The target was the bacterial enzyme D,D-heptose 1,7-bisphosphate phosphatase.

Target sequence: MKTKALFLDRDGVINVEKNYVHRIVDFEFQPHVFEVLREFQAAQYKLIIITNQAGIAKGYYTEEQFHTLNNWMLERFAEARVLINRVYFCPYHLDGIPPYRQDSMFRKPNPGMILAARDAFSLDLGSSLLVGDQESDIQAGRNAGVKTNLLLATDPIKQRETAATSVIQNLSELVKWI

Starting minibinder sequence: MSYYDFDDDSEDPAAIDEIFKLLAKIYRPYRKEGGDFNEVLEAFFDDNEDADQEELVANLRDYLAEVKEKQRQ

Predicted structure:
Amino acid sequence: MKTKALFLDRDGVINVEKNYVHRIVDFEFQPHVFEVLREFQAAQYKLIIITNQAGIAKGYYTEEQFHTLNNWMLERFAEARVLINRVYFCPYHLDGIPPYRQDSMFRKPNPGMILAARDAFSLDLGSSLLVGDQESDIQAGRNAGVKTNLLLATDPIKQRETAATSVIQNLSELVKWI
Amino acid sequence: MSYYDFDDDSEDPAAIDEIFKLLAKIYRPYRKEGGDFNEVLEAFFDDNEDADQEELVANLRDYLAEVKEKQRQ
């Protein structure tokens, strides 16, 4: 029996991108996120968030602040009958401050977070999906062996020069890929 | 195996609702402390891998009581 996952970026996919979102007051859920994730949960996908958190590396906010927001987000998901199976984050960046200044296999486009999830959940990446709003998300999925990598781009002109399997304009389109 | 199969027709819908209600309450205390809740939640489900719905509800209730006791200072 092979377990499949939906991998999601956080910023720009789950929540509206506002650059370095780290406070609850700034976190705004994207349209359709709750019902789409319930559909994937109903289809027995693991729901896994993978997020670069360069703001931690740069000292704009702390890991404690990240976890506070993350726990609030998970509470909102639980209230909506969605269990997020795991959240992976990368607090490292080459332009960061110690101890966060480093090149990490966890930082997308490197596949480290996806491979950690694969091992933790015994995932079949060839049956799994990834959705991100940046090309680095698409490349992380490809580098890990995820077969279906979807780019969320609300501006069709941004569709050029992507390695994504397909481009979608809103999250509700994800259900076609179940 | 997953922690819970929410689409299994043999599952009790009332128990499913209670599980999510309890999870939301558990998340709330950790939000205040800013801890890494994913590790805590994962350890809980690992310890309860074979629990049926009734056992899981009971164990979540016990865990929530422990969390609330630690918050009384």
């Amino acid at each position: 029996m092979k377990t499949k996952a939906l991998f999601l970026d956080r910023d720009g996919v789950i929540n509206v991108e506002k650059n370095y979102v780290h406070r609850i007051v700034d976190f705004e859920f994207q349209p359709h996120v709750f019902e789409v994730l319930r559909e994937f949960q109903a289809a027995q996908y693991k729901l896994i968030i993978i997020t670069n958190q360069a703001g931690i590396a740069k000292g704009y906010y702390t890991e404690e602040q990240f976890h506070t927001l993350n726990n609030w987000m998970l509470e909102r998901f639980a209230e909506a009958r969605v269990l997020i199976n795991r959240v992976y984050f990368c607090p490292y960046h080459l332009d960061g401050i110690p101890p966060y200044r480093q090149d990490s296999m966890f930082r997308k486009p490197n596949p480290g977070m996806i491979l950690a999830a694969r091992d933790a959940f015994s995932l079949d990446l060839g049956s799994s999906l990834l959705v991100g709003d940046q090309e680095s998300d698409i490349q992380a999925g490809r580098n890990a062996g995820v077969k279906t990598n979807l780019l969320l781009a609300t501006d069709p002109i941004k569709q050029r020069e992507t390695a994504a399997t397909s481009v979608i304009q809103n999250l509700s389109e994800l259900v076609k890929w179940i | 195996m997953s922690y819970y199969d929410f689409d299994d027709d043999s599952e009790d819908p009332a128990a499913i609702d209670e599980i999510f209600k309890l999870l939301a309450k558990i998340y709330r205390p950790y939000r205040k402390e800013g801890g890494d809740f994913n590790e805590v939640l994962e350890a809980f489900f690992d310890d309860n891998e074979d629990a049926d719905q009734e056992e899981l509800v009971a164990n979540l209730r016990d865990y929530l009581a422990e969390v609330k006791e630690k918050q009384r200072q």

All structures and effects on binding described here were predicted by computer, and none was measured.

## Mutant 1: Gly35Val

Gly35 lay in a binder loop and had no assignable contacts, because the starting design could not be placed reliably on the target. The valine mutant scored below the start and was set aside. Its position was equally uncertain, so no contact explained the result.

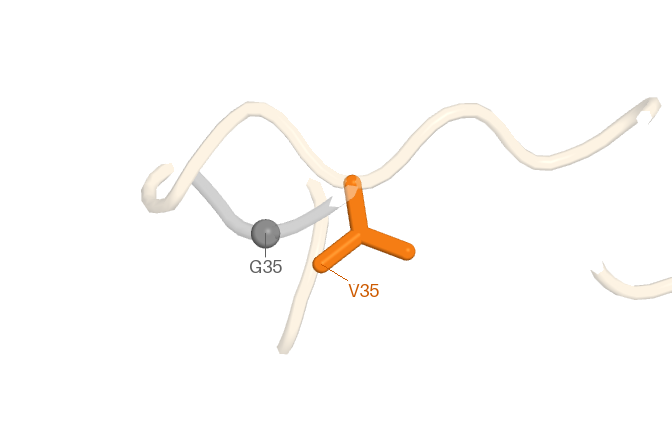
Gly35Val, with the old side chain in gray and the new in orange; target residues, blue in these close-ups, are too distant to be drawn. In every panel, a dashed line is a polar contact in that particular model; the description keeps to bonds found in a majority of the models.

## Mutant 2: Asn38Gln

Asn38, in the binder's second helix, likewise had no defined partners. Lengthening it to glutamine was favored by the calculation, and this mutant became the working design. A credible complex now emerged, with Gln38 resting against the target's Leu74, Arg86 and Val87 and hydrogen bonding to the Val87 backbone. The extra methylene probably let the amide reach the target strand.

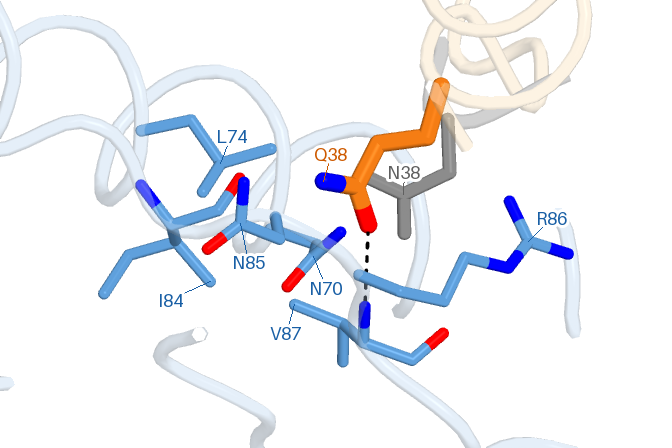
Asn38Gln with target residues Asn70, Leu74, Ile84, Asn85, Arg86 and Val87.

## Mutant 3: Glu39Asp

The binder's next residue, Glu39, only grazed the target's Arg86. Shortening it to aspartate left predicted binding about the same, and glutamate stayed. Asp39 formed a salt bridge with Arg86, but the binder's Phe6 and Gln38 lost their packing against the target's Leu83 and Leu74, respectively. The gain and losses may have canceled.

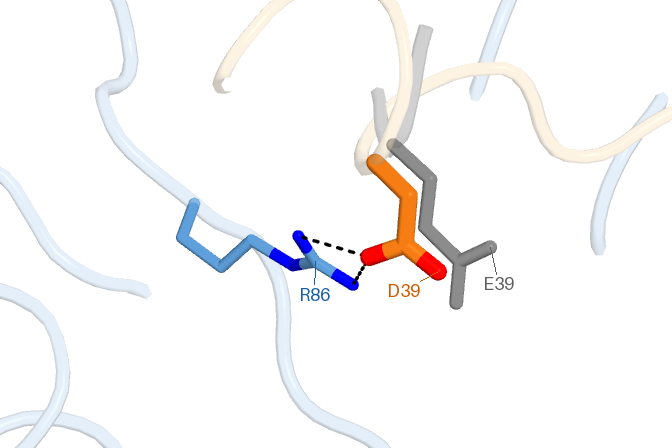
Glu39Asp with the target's Arg86.

## Mutant 4: Ala24Ile

Ala24, in the binder's first helix, lightly touched Glu75, Ala78 and Glu79 on a target helix. With isoleucine there, the modelled interaction became much weaker, and alanine was kept. The binder no longer had a dependable placement, suggesting that a branched side chain did not fit between the two helices.

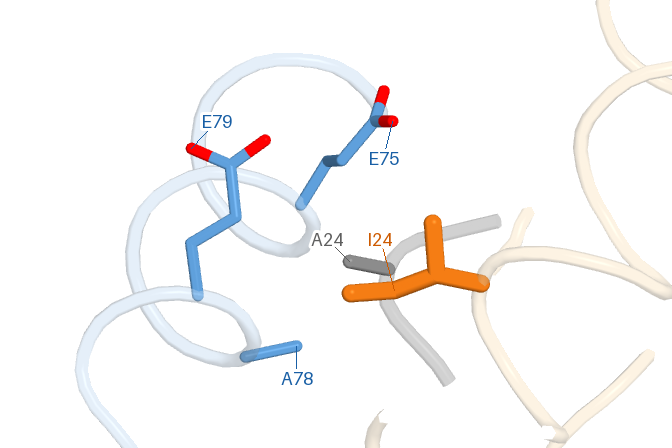
Ala24Ile with target residues Glu75, Ala78 and Glu79.

## Mutant 5: Tyr4Lys + Arg31Gly

Tyr4, in the binder's N-terminal loop, brushed the target's Lys46. Arg31, in the first helix, lay against the target's Trp72 and formed a salt bridge with Glu75, though it was also near the positive Arg76. The double mutant scored far below the working design and was dropped. No convincing complex remained. Lysine might have been repelled by Lys46, while glycine removed side-chain contacts and could have loosened the helix, but the two effects could not be separated.

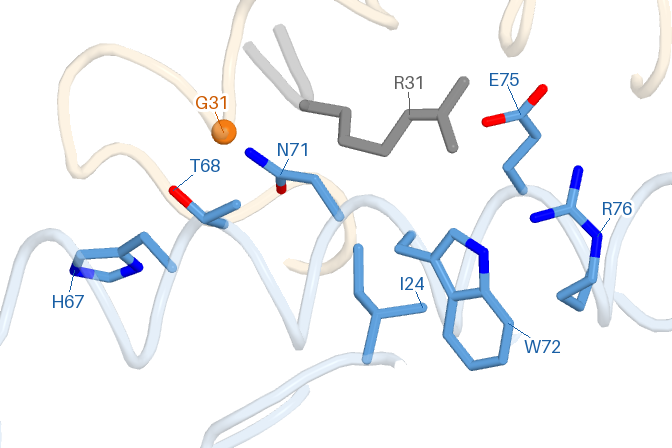
Arg31Gly, overlaid on the earlier complex, with target residues including Trp72, Glu75 and Arg76.

## Mutant 6: Asp7Leu

Asp7, also in the N-terminal loop, made no lasting contact with the target. Leucine was predicted to boost binding and entered the working design. It packed against the target's Gln41 and Leu83, probably supplying nonpolar contact that aspartate could not.

Nearby, the binder's Tyr3 moved from the target's Phe121 to Leu83, and Tyr4 took its place on Phe121. The gain came even though the binder's Lys21 approached the like-charged target Arg81 and Gln38 stopped packing against the target's Val87.

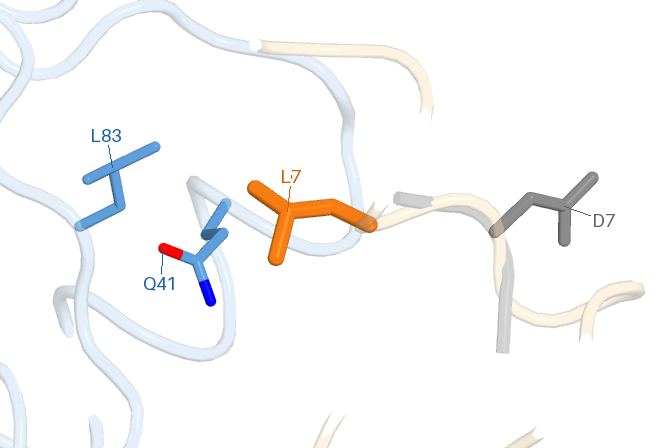
Asp7Leu with the target's Gln41 and Leu83, the old binder overlaid on the new complex.

## Mutant 7: Ala24Gly

This replacement removed the binder methyl group that skimmed the target's Glu75, Ala78 and Glu79. The calculation disfavored it, so Ala24 remained. Gly24 still grazed Glu75 and Ala78, but no longer Glu79. The binder's Leu7 also came off the target's Leu83, although Lys21 moved away from the target's Arg81. Alanine probably filled the narrow space and supported the helix better than flexible glycine.

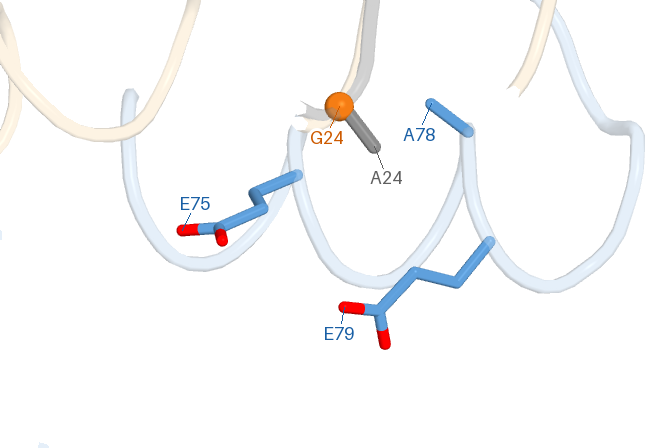
Ala24Gly with target residues Glu75, Ala78 and Glu79.

## Mutant 8: Ala24Arg

Here the same alanine, facing the target's Ala78 and the acidic Glu75 and Glu79, gave way to a long, positive side chain. Predicted binding diminished sharply, and the mutant was discarded. As with isoleucine, the binder could not be positioned with any certainty. Size apparently mattered more than complementary charge, and alanine was the best fit of the four residues compared.

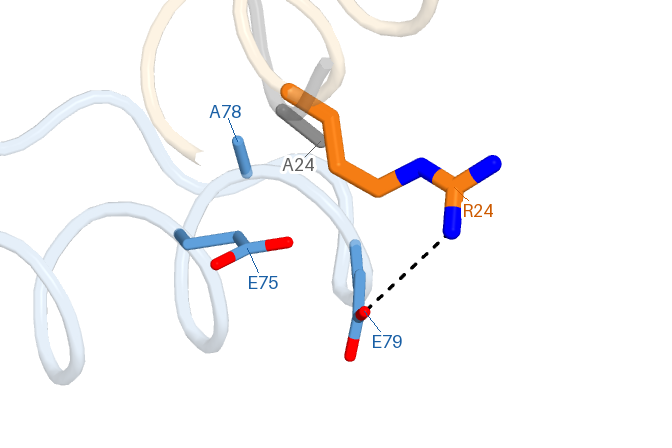
Ala24Arg with target residues Glu75, Ala78 and Glu79.

## Mutant 9: Tyr3Ala

The binder's Tyr3 rested on the target's Leu83. Trimming it to alanine produced a mutant that scored level with the working design, which kept its tyrosine. Ala3 had no persistent partner, but neighboring Tyr4 moved onto Leu83 and may have compensated. Among other shifts, the binder's Glu42 packed against the target's Arg86, while Gln38 regained packing on the target's Val87 and lost a hydrogen bond to the Ile84 backbone.

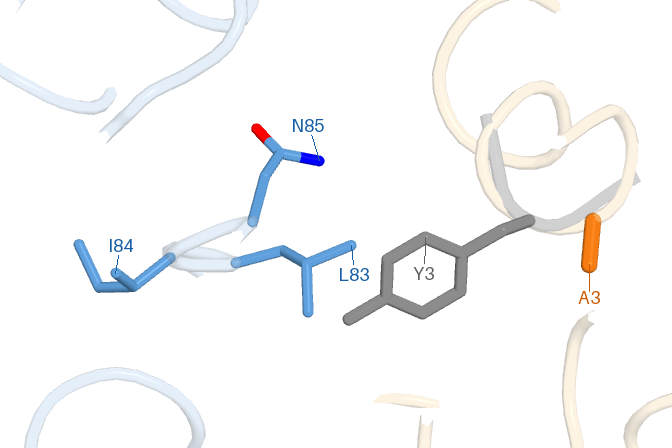
Tyr3Ala with target residues Leu83, Ile84 and Asn85.

## Mutant 10: Asp36His

Asp36, in the loop before the binder's second helix, lay against the target's His67. The histidine mutant scored far lower and was not retained. It had no well-defined binding position. A small acidic residue may have suited the surroundings of the target's His67 and Arg86 better than a bulkier, largely neutral ring.

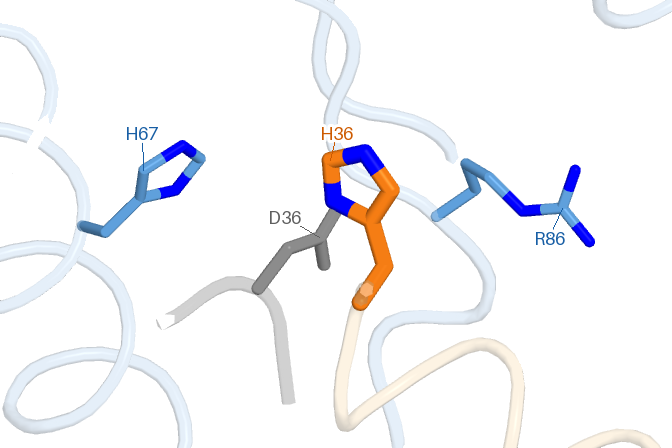
Asp36His with the target's His67 and Arg86.

## Mutant 11: Phe37Ser

Despite its size, Phe37 in the binder's second helix made only glancing contact with the target's Asn71. Serine strengthened the modelled interaction and was carried forward. Ser37 hydrogen bonded to Asn71, and the binder's Tyr30 settled against the same residue, although Tyr4 left the target's Phe121. A small hydroxyl-bearing side chain was probably a better partner for the asparagine amide than a phenyl ring.

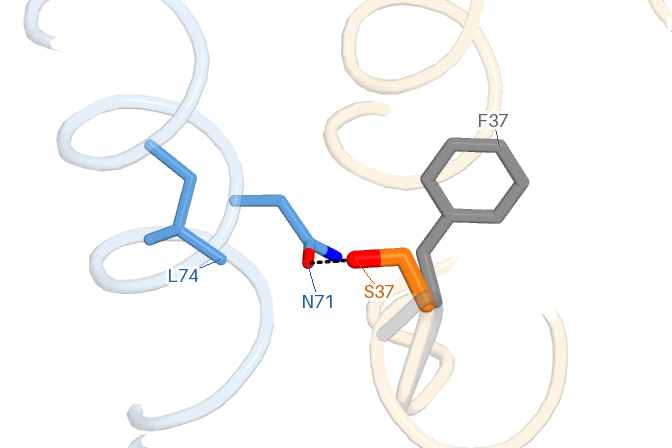
Phe37Ser with the target's Asn71 and Leu74.

## Mutant 12: Asp17Glu + Gly35Val

Asp17, in the binder's first helix, formed a salt bridge with the target's Arg81, and the backbone of Gly35 hydrogen bonded to the target's Asn71. Together, the replacements scored above the working design, and both were adopted.

Glu17 kept the salt bridge and added packing against Arg81, while Val35 preserved the backbone bond. The binder's Arg31 gained packing on the target's Thr68 but lost its salt bridge to Glu75, and Tyr30 slipped off the target's Asn71. Glutamate's longer reach was a plausible source of the gain. Valine alone had been disfavored, but in a design with no settled position, so neither replacement could be given the credit.

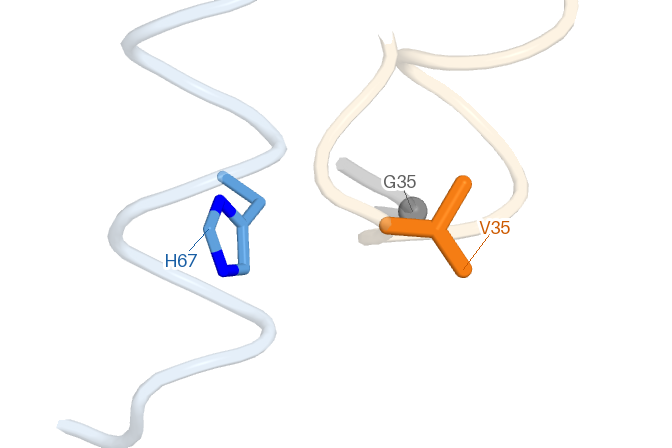
Gly35Val with the target's His67.

## Mutant 13: Phe20Glu

Phe20 extended from the binder's first helix onto the target's Ala78, Arg81, Val82 and Leu83. Glutamate was predicted to diminish binding severely, so phenylalanine stayed. The model no longer found a trustworthy arrangement of the two proteins. Even with Arg81 nearby, a carboxylate was probably a poor substitute for a ring covering this mostly nonpolar patch.

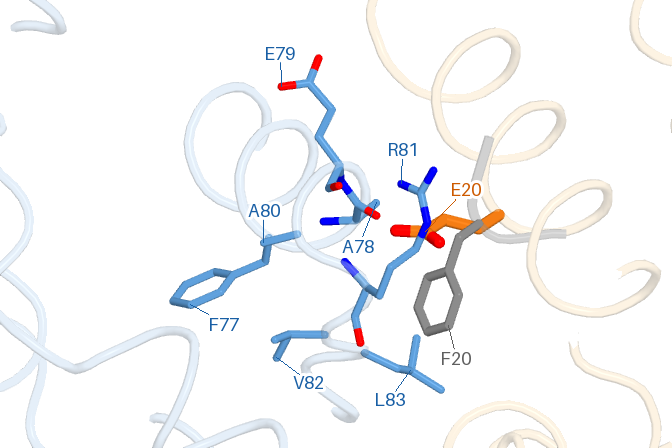
Phe20Glu, overlaid on the earlier complex, with target residues including Ala78, Arg81, Val82 and Leu83.

## Mutant 14: Arg31Ile + Glu33Met

The binder's Arg31 packed against the target's Thr68 and Trp72, hydrogen bonded to Thr68 through its backbone, and remained near the positive Arg76. Glu33, in the same binder helix, had no regular target partner. The calculation favored the pair of replacements, giving a new working design.

Ile31 retained the backbone bond and packed against Asn71 and Trp72, and the binder's Tyr30 returned to Asn71. Met33 stayed clear of the target. Keeping nonpolar contact with Trp72 while removing a repelling charge could explain the gain, although isoleucine was not tested alone.

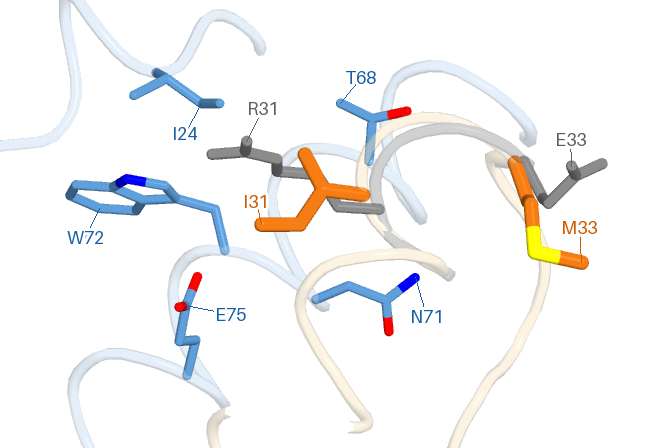
Arg31Ile + Glu33Met with target residues Ile24, Thr68, Asn71, Trp72 and Glu75.

## Mutant 15: Tyr4Lys + Glu39Asp

By now the binder's Tyr4 was again on the target's Phe121, with its backbone hydrogen bonded to Lys46, while Glu39 still only grazed the target's Arg86. The modelled interaction grew far weaker with the two replacements, and neither was kept. The binder's placement became unreliable. Because Glu39Asp alone had made little difference in an earlier design, suspicion fell on Tyr4Lys, which removed an aromatic ring and put a positive charge near Lys46. It was never tested singly, however.

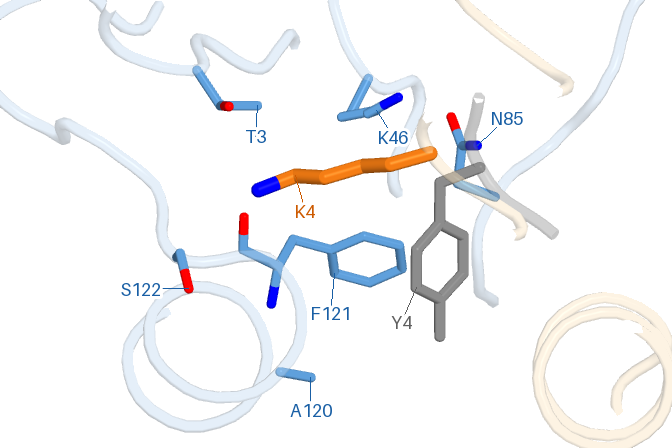
Tyr4Lys, overlaid on the earlier complex, with target residues including Lys46 and Phe121.

## What the predictions favored

The best design was mutant 14, carrying Asp7Leu + Asp17Glu + Arg31Ile + Glu33Met + Gly35Val + Phe37Ser + Asn38Gln. It scored far above the start and had a confidently predicted interface.

Final sequence: MSYYDFLDDSEDPAAIEEIFKLLAKIYRPYIKMGVDSQEVLEAFFDDNEDADQEELVANLRDYLAEVKEKQRQ

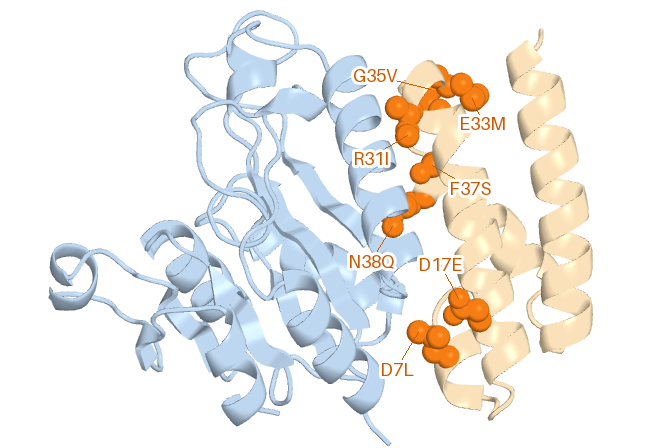
The final complex, with the target in pale blue, the binder in pale orange and side chains that differ from the start as orange spheres.

The predictions favored nonpolar cover for the target surface around Leu83, supplied by the binder's Phe20, Leu7, Phe6 and the dispensable Tyr3. Further packing came from binder Tyr4 on target Phe121, Tyr27 on Leu74, Glu75 and Ala78, and Ile31 on Trp72.

Among polar contacts, the calculation preferred glutamine at binder position 38, reaching the target backbone at Ile84 and Val87, and serine at 37, bonding to the target's Asn71. Salt bridges in the final model joined binder Asp5 and Asp8 to target Lys46, Glu17 to Arg81, Asp36 to Arg86, and Arg28 to Glu75, although their individual worth was not isolated.

The binder residues to avoid, by these predictions, were bulky side chains or glycine in place of Ala24, glutamate in place of Phe20, histidine in place of Asp36 and, less certainly, lysine in place of Tyr4. An opposite charge nearby on the target did not appear to make up for poor fit or lost packing.